The starting design is a 74-residue minibinder that rests its second helix and second strand against a largely helical patch of a restriction endonuclease from Asanoa ferruginea. Nothing here was measured in an experiment: structures and binding outcomes alike are computational predictions.

Target sequence, possibly one domain of the enzyme: MAKPRIDDEAVRLLAHHPELLYTLSPRQFEEIVADILVRSGFNHVHLTPPSRDGGVDIYAKKDDLVGTSLYLVECKLWRPENPVGRPVLQKLYGVLADKRANKAVVVATTRFTKDAREWAADKPYQMALRDYDAVTTWLGQCLDEG

Starting binder sequence: QKPKEISSAEAKKLLAALARRKRRIEIILYYDDSGNIVKVRIKTPDGEDEYAFKDPRDVSPDVIEAFIQLLFRQ

Predicted structure:
């Protein structure tokens, strides 16, 4: 089913208190990211079962005039002092190739290192990075779509 | 039916008690113009209660987190 089950009130509370993102479990963070994607108009959003096998947290499909695009989304609920580095991106890029997906997105509750940002910038059509500020913006935008 | 007045500390205890129950809980939050929670209506299979915060500006982050956790269960 393409509709994650996070109550609108939970999204509203997190949008007003984004620092409380750090109190979530990693699974809860994955759930909120999946919910944001559904609310943003992705046609099919699949939150994978909890797994250690290095798979992707979320598969999301978007249909437009020219076809269906498959997005791979990896979620990192990391503390603010721990920036996400290039190795996380490189691993996901390998999965992108293996799954023959269209785009990979890393969504984090922290920032990305300069090296990570530069690495992703060389792949502007295949990789996107979304840091803490982007996530808080997403939460606010979900309320405006109400 | 007047809402029962509660403090932030009383709300923390109430929400903790609700969290221990494995029952369906419907929570409706009411906000002022500044986004502070001013009132909550809680519905369970056994009935419903309505609570008004004594000082909405002083609702602690612990209480807000408790609401989020309960809402994730639904």
């Amino acid at each position: 089913m393409a509709k994650p089950r996070i109550d609108d009130e939970a999204v509203r509370l997190l949008a007003h208190h984004p620092e409380l993102l750090y109190t979530l479990s990693p699974r809860q963070f994955e759930e909120i990211v999946a919910d944001i994607l559904v609310r943003s108009g992705f046609n099919h959003v699949h939150l994978t079962p909890p797994s250690r096998d290095g798979g992707v947290d979320i598969y999301a499909k978007k249909d437009d005039l020219v076809g269906t695009s498959l997005y791979l989304v990896e979620c990192k609920l990391w503390r603010p002092e721990n920036p996400v580095g290039r190795p996380v991106l490189q691993k996901l890029y390998g999965v992108l190739a293996d799954k023959r997906a269209n785009k990979a997105v890393v969504v984090a509750t922290t920032r990305f290192t300069k090296d990570a940002r530069e690495w992703a910038a060389d792949k502007p059509y295949q990789m996107a990075l979304r840091d803490y500020d982007a996530v808080t913006t997403w939460l606010g935008q979900c309320l405006d779509e109400g | 039916q007047k809402p029962k007045e509660i403090s932030s500390a009383e709300a923390k205890k109430l929400l903790a008690a609700l969290a221990r129950r494995k029952r369906r809980i419907e929570i409706i939050l009411y906000y002022d113009d500044s986004g502070n929670i001013v009132k909550v209506r809680i519905k369970t299979p056994d009935g419903e209660d309505e609570y008004a915060f004594k000082d909405p500006r002083d609702v602690s982050p612990d209480v807000i987190e408790a609401f989020i956790q309960l809402l994730f269960r639904q």

On the binder's strand, Leu29 lies against target Leu13, while Tyr31 touches target Arg12 and Leu13 and hydrogen-bonds to Glu9. On the binder's helix, Ile64 meets target Leu13, His17 and Leu20, and Ile68 meets target Leu13, Leu14 and Leu20. Binder Glu65 rests on target Thr23, and binder Gln69 hydrogen-bonds to target Gln28. Further along the helix, Leu71 covers target Asp7, Glu9 and Ala10, and Phe72 reaches target Ile6, Leu24 and Gln28.

Each trial mutates the binder and is compared with the parent, meaning the best design so far.

Assuming the binder acquires histidine in place of Ile64, the complex is predicted to be far less stable. Isoleucine fits against target Leu13, His17 and Leu20, whereas the variant cannot be placed reliably on the target. A rigid, polar ring probably makes a poor partner for the two leucines.

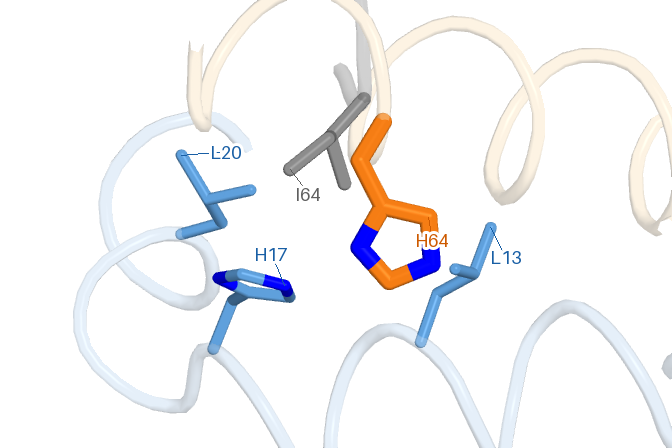
Histidine (orange) in place of Ile64 (gray), overlaid on the parent's pose, with target Leu13, His17 and Leu20 in blue. Here and below, any dashes link polar atoms that lie close in one sampled model; the text goes by what most predictions agree on, which may be fewer bonds.

The computed verdict on leucine in place of Phe72 is greatly reduced binding. The ring spans target Ile6, Leu24 and Gln28, and with leucine no dependable pose emerges. Both side chains are hydrophobic, so the shorter, branched one may lack the reach or shape this site needs.

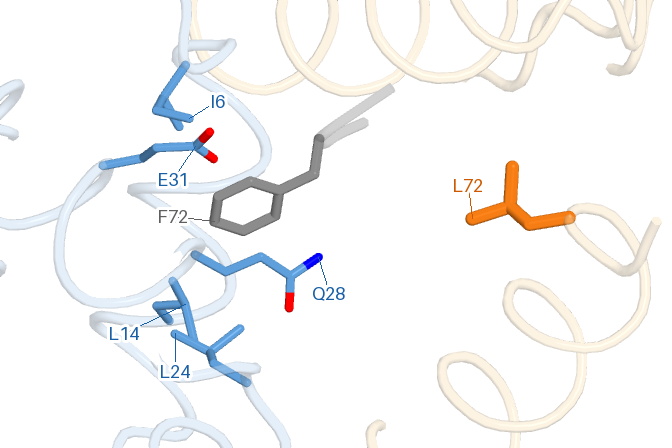
Leucine in place of Phe72, overlaid on the parent's pose, near target Ile6, Leu24 and Gln28.

With glutamate in place of Tyr31, predicted binding is about unchanged. The hydrogen bond to target Glu9 and the contact with Leu13 go, but glutamate stays against target Arg12 and forms a salt bridge with it. The charge pair plausibly offsets the losses. The parent keeps its tyrosine.

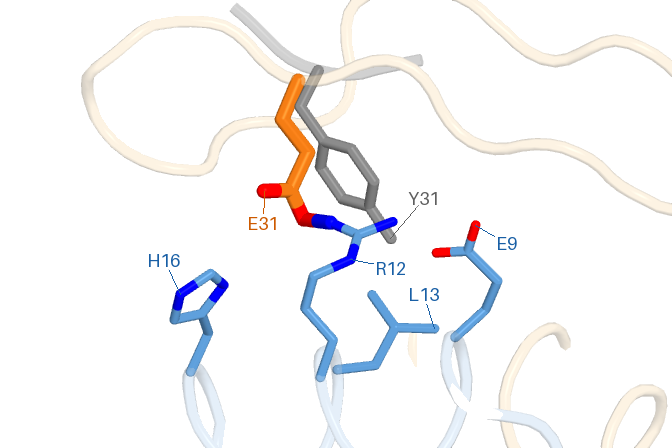
Glutamate in place of Tyr31, with target Glu9, Arg12, Leu13 and His16.

The variant with valine in place of Leu29 and tyrosine in place of Phe72 performs far worse than the parent in the model. Its pose is uncertain. Valine may fall short of target Leu13, and tyrosine brings a hydroxyl toward the nonpolar Ile6 and Leu24 of the target. Either mutation could be responsible.

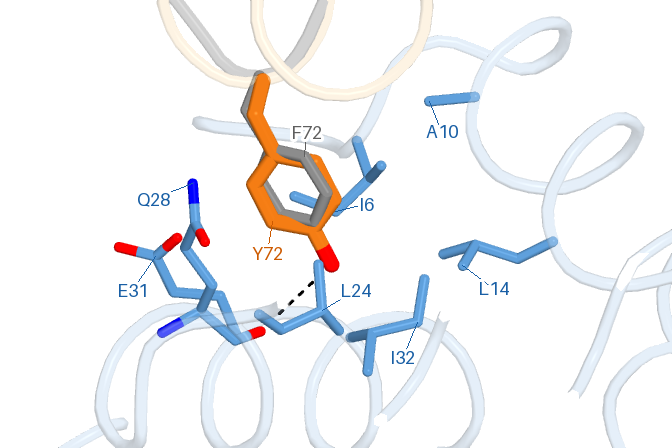
Tyrosine in place of Phe72, with target residues including Ile6, Leu24, Gln28 and Ile32.

For glutamate in place of Tyr31 together with arginine in place of Glu65, predicted affinity is badly compromised. No trustworthy arrangement is found. Since the glutamate is tolerated alone, suspicion falls on the arginine or on the combination. Binder Glu65 touches target Thr23, a contact that does not explain why reversing its charge would cost so much.

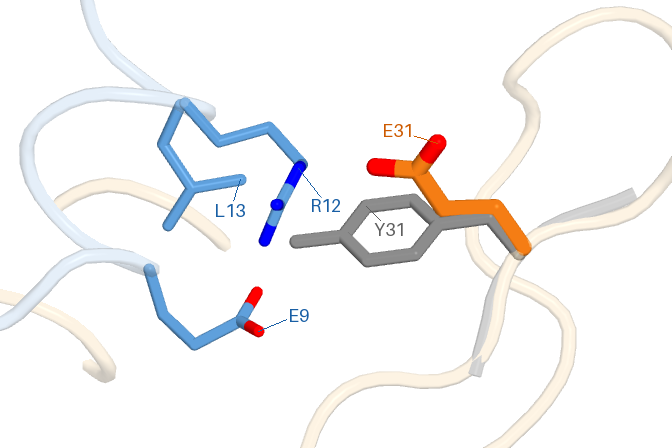
Glutamate in place of Tyr31, overlaid on the parent's pose, beside target Glu9, Arg12 and Leu13.

If the binder takes asparagine in place of Gln69 and leucine in place of Phe72, the complex is expected to be much less stable. The variant has no well-defined position on the target. Asparagine keeps the amide but may be too short to hydrogen-bond to target Gln28. The leucine is very damaging by itself, however, so the asparagine cannot be judged here.

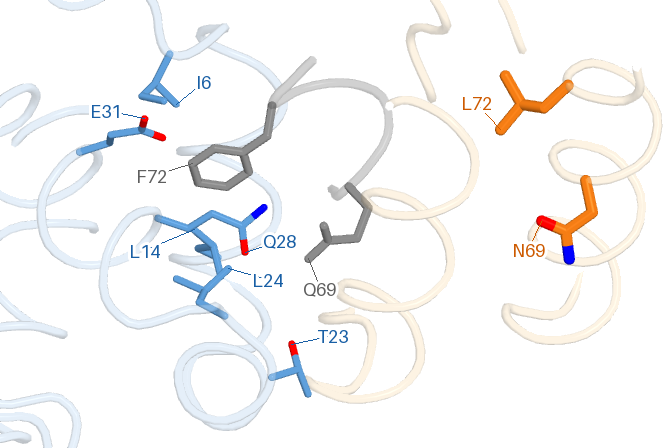
Asparagine in place of Gln69 and leucine in place of Phe72, overlaid on the parent's pose, near target Ile6, Thr23, Leu24 and Gln28.

For glutamate in place of Ile64, the modelled verdict is sharply reduced binding. Again no reliable pose remains. A carboxylate on a fairly short side chain would sit close to target Leu13 and Leu20, where it would probably lose water without finding a good partner.

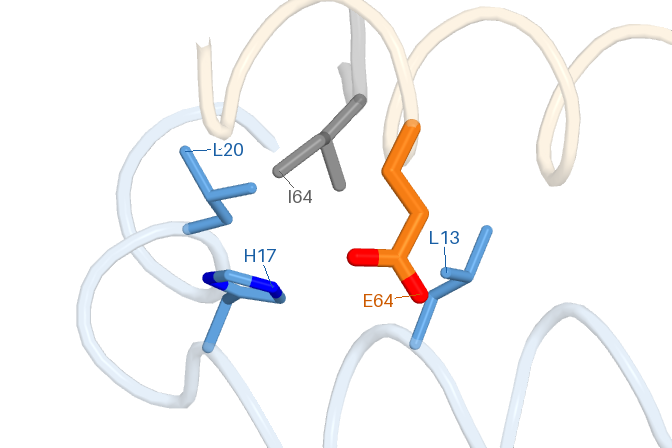
Glutamate in place of Ile64, overlaid on the parent's pose, facing target Leu13, His17 and Leu20.

After asparagine is put in place of Leu71, predicted binding falls steeply. Leucine lies across target Asp7, Glu9 and Ala10, while the variant's placement is unresolved. Despite the nearby acids, this spot seems to call for nonpolar bulk over the small alanine. Asparagine also tends to destabilize helices.

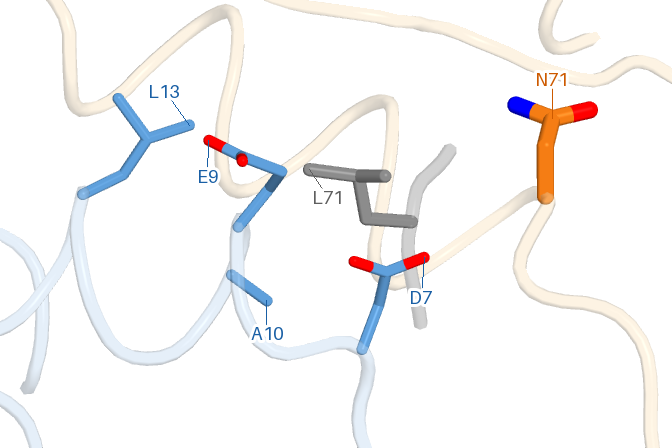
Asparagine in place of Leu71, overlaid on the parent's pose, with target Asp7, Glu9, Ala10 and Leu13.

Against the target, the variant with methionine in place of Gln69 is predicted to do worse than the parent. Its pose is in doubt. Methionine is similar in length but has no amide, which suggests that the hydrogen bond to target Gln28 is worth keeping.

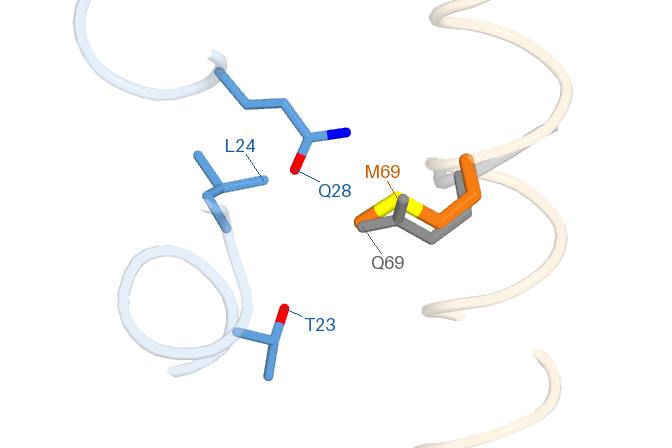
Methionine in place of Gln69, near target Thr23, Leu24 and Gln28.

Computed affinity with alanine in place of Arg57 is compromised. This loop residue of the binder has no lasting contact with the target, yet the variant cannot be positioned with any certainty. The contacts do not explain the loss, though the binder's own fold or overall charge might.

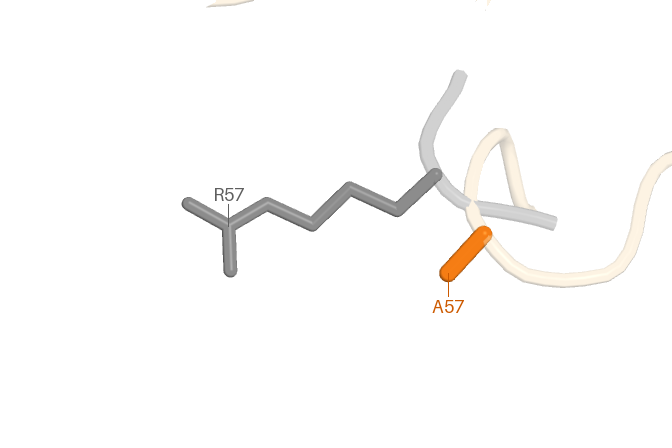
Alanine in place of Arg57, with no target residue close enough to draw.

Given leucine in place of Ile64 and glutamine in place of Ile68, the predicted complex is far less stable. No convincing pose results. Both isoleucines lie against target Leu13 and Leu20, and Ile68 also reaches target Leu14. A polar amide among these leucines is the likelier culprit, but neither mutation is tested alone.

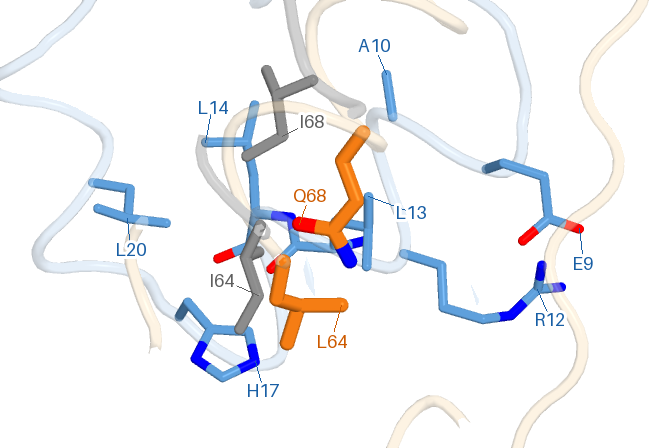
Leucine in place of Ile64 and glutamine in place of Ile68, overlaid on the parent's pose, with target Leu13, Leu14, His17 and Leu20.

The verdict on lysine in place of Glu26 is improved predicted binding. On the binder's second strand, the glutamate makes no persistent contact, whereas lysine just brushes target Asp7. So light a touch suggests that the benefit is electrostatic, with a positive charge replacing a negative one near an acidic residue. This variant becomes the parent.

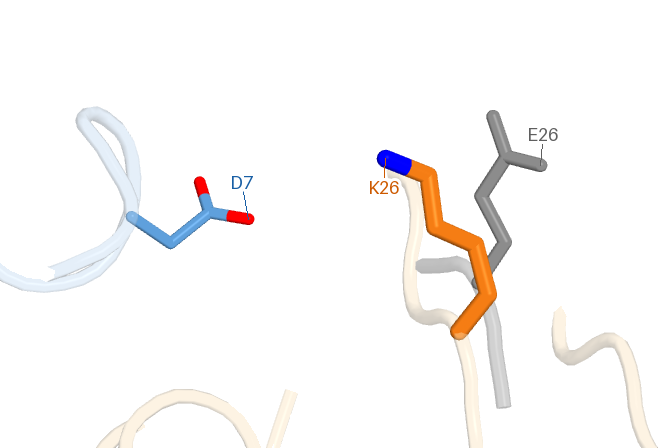
Lysine in place of Glu26, with target Asp7.

With methionine in place of Phe72 and arginine in place of Gln74, computed binding stays about the same. In the current parent, Phe72 touches target Ile6, Leu24, Gln28 and Ile32, and methionine keeps only Gln28 and Ile32. At the binder's tail, arginine loses the faint contact that glutamine makes with target Arg5. Elsewhere, binder Leu29 gains target Glu9, and binder Tyr31 and Ile37 settle against target Leu13, perhaps compensating. Neither mutation is kept.

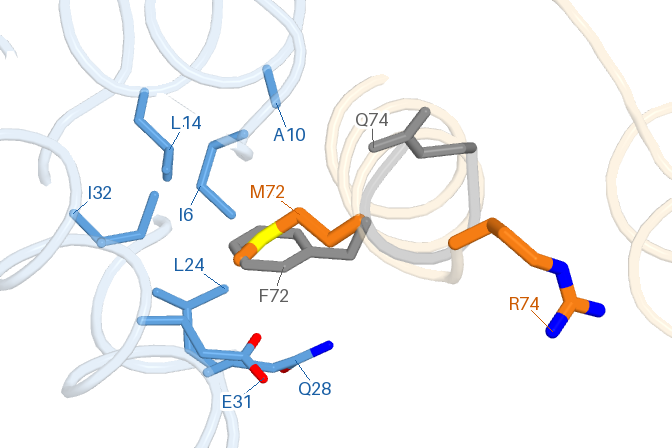
Methionine in place of Phe72 and arginine in place of Gln74, with target residues including Ile6, Leu24, Gln28 and Ile32.

The variant with glutamate in place of Lys26 and aspartate in place of Phe72 fares far worse than the parent in the prediction. It finds no settled pose. The first mutation undoes the earlier gain near target Asp7, and the second offers a short, charged side chain to target Ile6, Leu24 and Ile32, with the acidic Glu31 nearby. Both probably contribute.

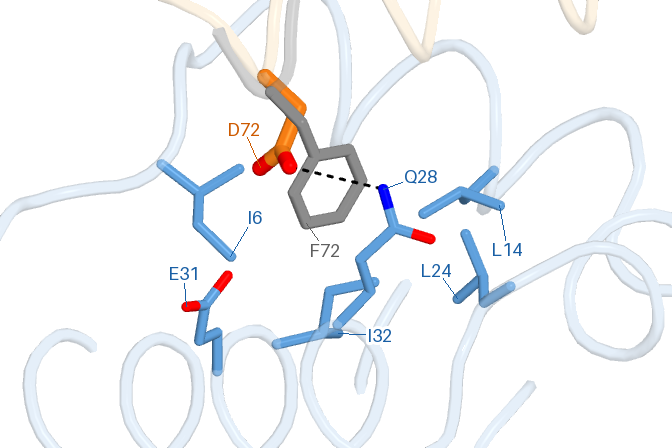
Aspartate in place of Phe72, near target Ile6, Leu24, Gln28, Glu31 and Ile32.

Predicted affinity with phenylalanine in place of Tyr31 is improved. Removing the hydroxyl gives up the hydrogen bond to target Glu9, but the ring, which in the parent rests on target Arg12, now also meets Leu13 and His16. Backbone hydrogen bonds appear from binder Leu29 to target Glu9 and Arg12, and from binder Gly35 to target His17. Meanwhile, binder Ile64 loses target Leu13 and binder Leu71 loses target Asp7. The strand appears to seat more closely, which may be worth more than the hydroxyl's bond. The mutation is carried forward.

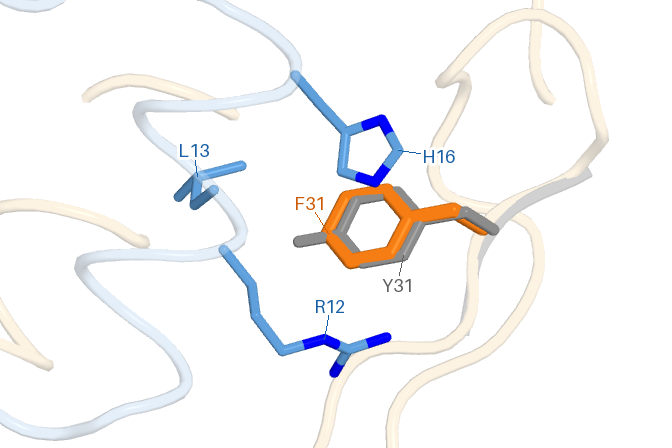
Phenylalanine in place of Tyr31, with the earlier binder overlaid on the new pose, beside target Arg12, Leu13 and His16.

Assuming the binder acquires leucine in place of Ile68 and methionine in place of Phe72, the modelled complex is more stable. Leucine retains the isoleucine's contacts with target Ala10, Leu13 and Leu14 and adds Leu20 and Leu24. Methionine holds target Ile6, Gln28 and Ile32 but gives up Leu24. Binder Ile64 also shifts, regaining target Leu13 and leaving Leu20. The two mutations, a helical turn apart, seem complementary, with leucine covering what methionine vacates, though neither can be credited alone. Both enter the parent.

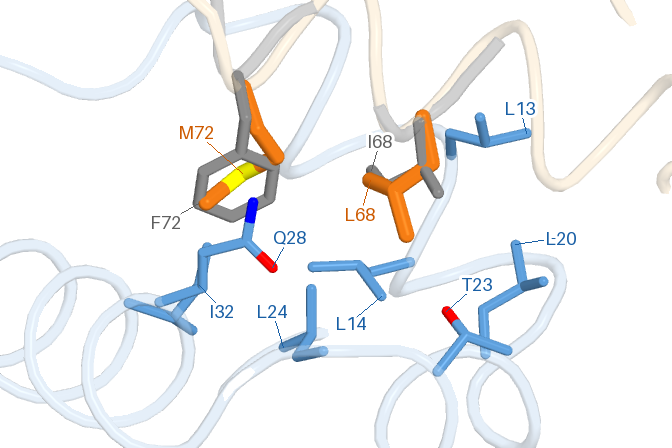
Leucine in place of Ile68 and methionine in place of Phe72, with target Leu13, Leu14, Leu20, Leu24, Gln28 and Ile32.

The computed verdict on aspartate in place of Ala17 is essentially unchanged binding. This position lies on the binder's first helix, and neither side chain makes a sustained contact with the target. The added charge is presumably too remote to matter, and the parent stays as it is.

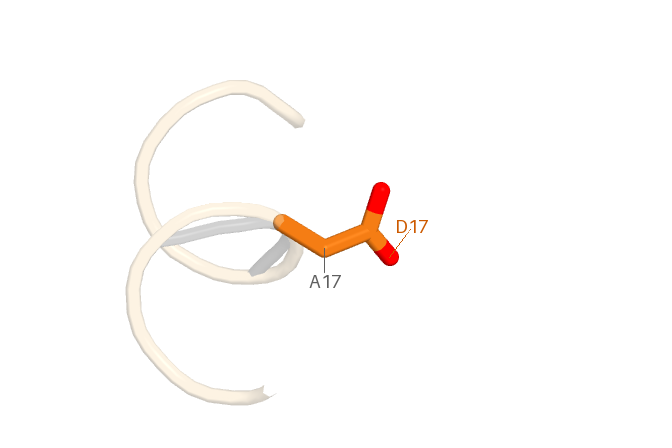
Aspartate in place of Ala17, with no target residue near enough to show.

With leucine in place of Ile37 and isoleucine in place of Phe67, expected binding is again about level. Both original residues graze target Leu13. The new leucine, in a binder loop, loses that touch, while the new isoleucine on the helix makes firmer contact. Binder Lys26 gains a salt bridge to target Asp7, Leu29 gains contact with target Glu9, and Ile64 with target Leu20. However, binder Gly35 loses its hydrogen bond to target His17, and Leu68 leaves target Leu24. The changes seem to cancel, and the pair is not adopted.

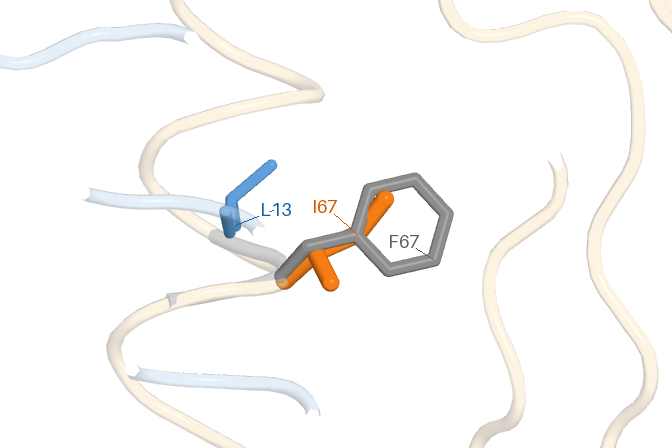
Isoleucine in place of Phe67, with target Leu13.

The variant with methionine in place of Ala11 and lysine in place of Ile64 is predicted to outperform the parent. Position 11, on the binder's first helix, stays clear of the target. At position 64, isoleucine touches target Leu13 and His17, whereas lysine lies along His17 and Leu20. Unlike histidine or glutamate, lysine has a long, flexible hydrocarbon stem that may pack there while its charge reaches water. Those earlier mutations were made in a different parent, though, and Met11 could help by steadying its helix, so the credit cannot be assigned. Both mutations are kept.

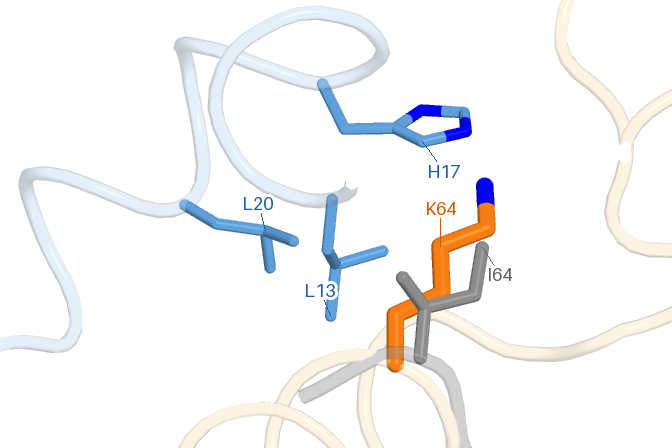
Lysine in place of Ile64, with target Leu13, His17 and Leu20.

This variant is the best overall. It differs from the start by Met11, Lys26, Phe31, Lys64, Leu68 and Met72, has a confidently modelled interface, and is predicted to bind far better.

Final binder sequence: QKPKEISSAEMKKLLAALARRKRRIKIILYFDDSGNIVKVRIKTPDGEDEYAFKDPRDVSPDVKEAFLQLLMRQ

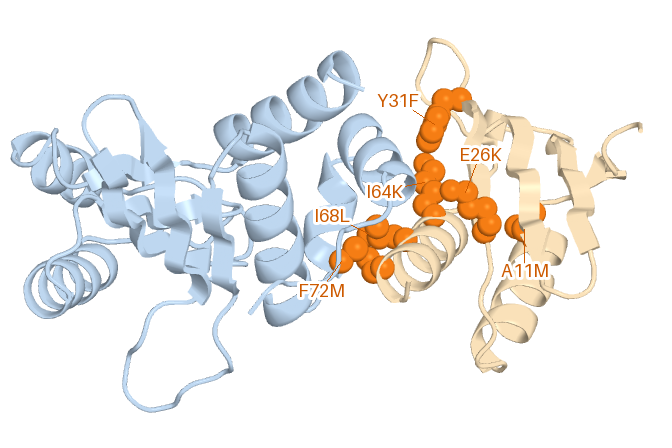
The final complex, with the target in pale blue, the binder in pale orange and the side chains that differ from the start as orange spheres.

For this target, the predictions favor nonpolar cover for Leu13, Leu14, Leu20 and Leu24, with leucine at binder position 68 at its center. Binder position 71 suits a leucine over target Ala10. Position 72 suits a side chain with reach toward target Ile6, Gln28 and Ile32, either phenylalanine or, alongside Leu68, methionine. Position 64 seems to need hydrocarbon against target His17 and Leu20, from isoleucine or the stem of lysine.

On the binder's strand, the predictions favor phenylalanine at 31 against target Arg12, Leu13 and His16, with Leu29 and nearby Gly35 making backbone hydrogen bonds. Around the rim, they favor lysine at 26 near target Asp7, glutamine at 69 for target Gln28, and leaving binder Glu65 and Arg57 alone.

The models argue against histidine or glutamate at binder position 64, asparagine at 71, methionine at 69 and leucine at 72. On the weaker evidence of paired mutations, glutamine at 68, valine at 29, and aspartate or tyrosine at 72 are also best avoided.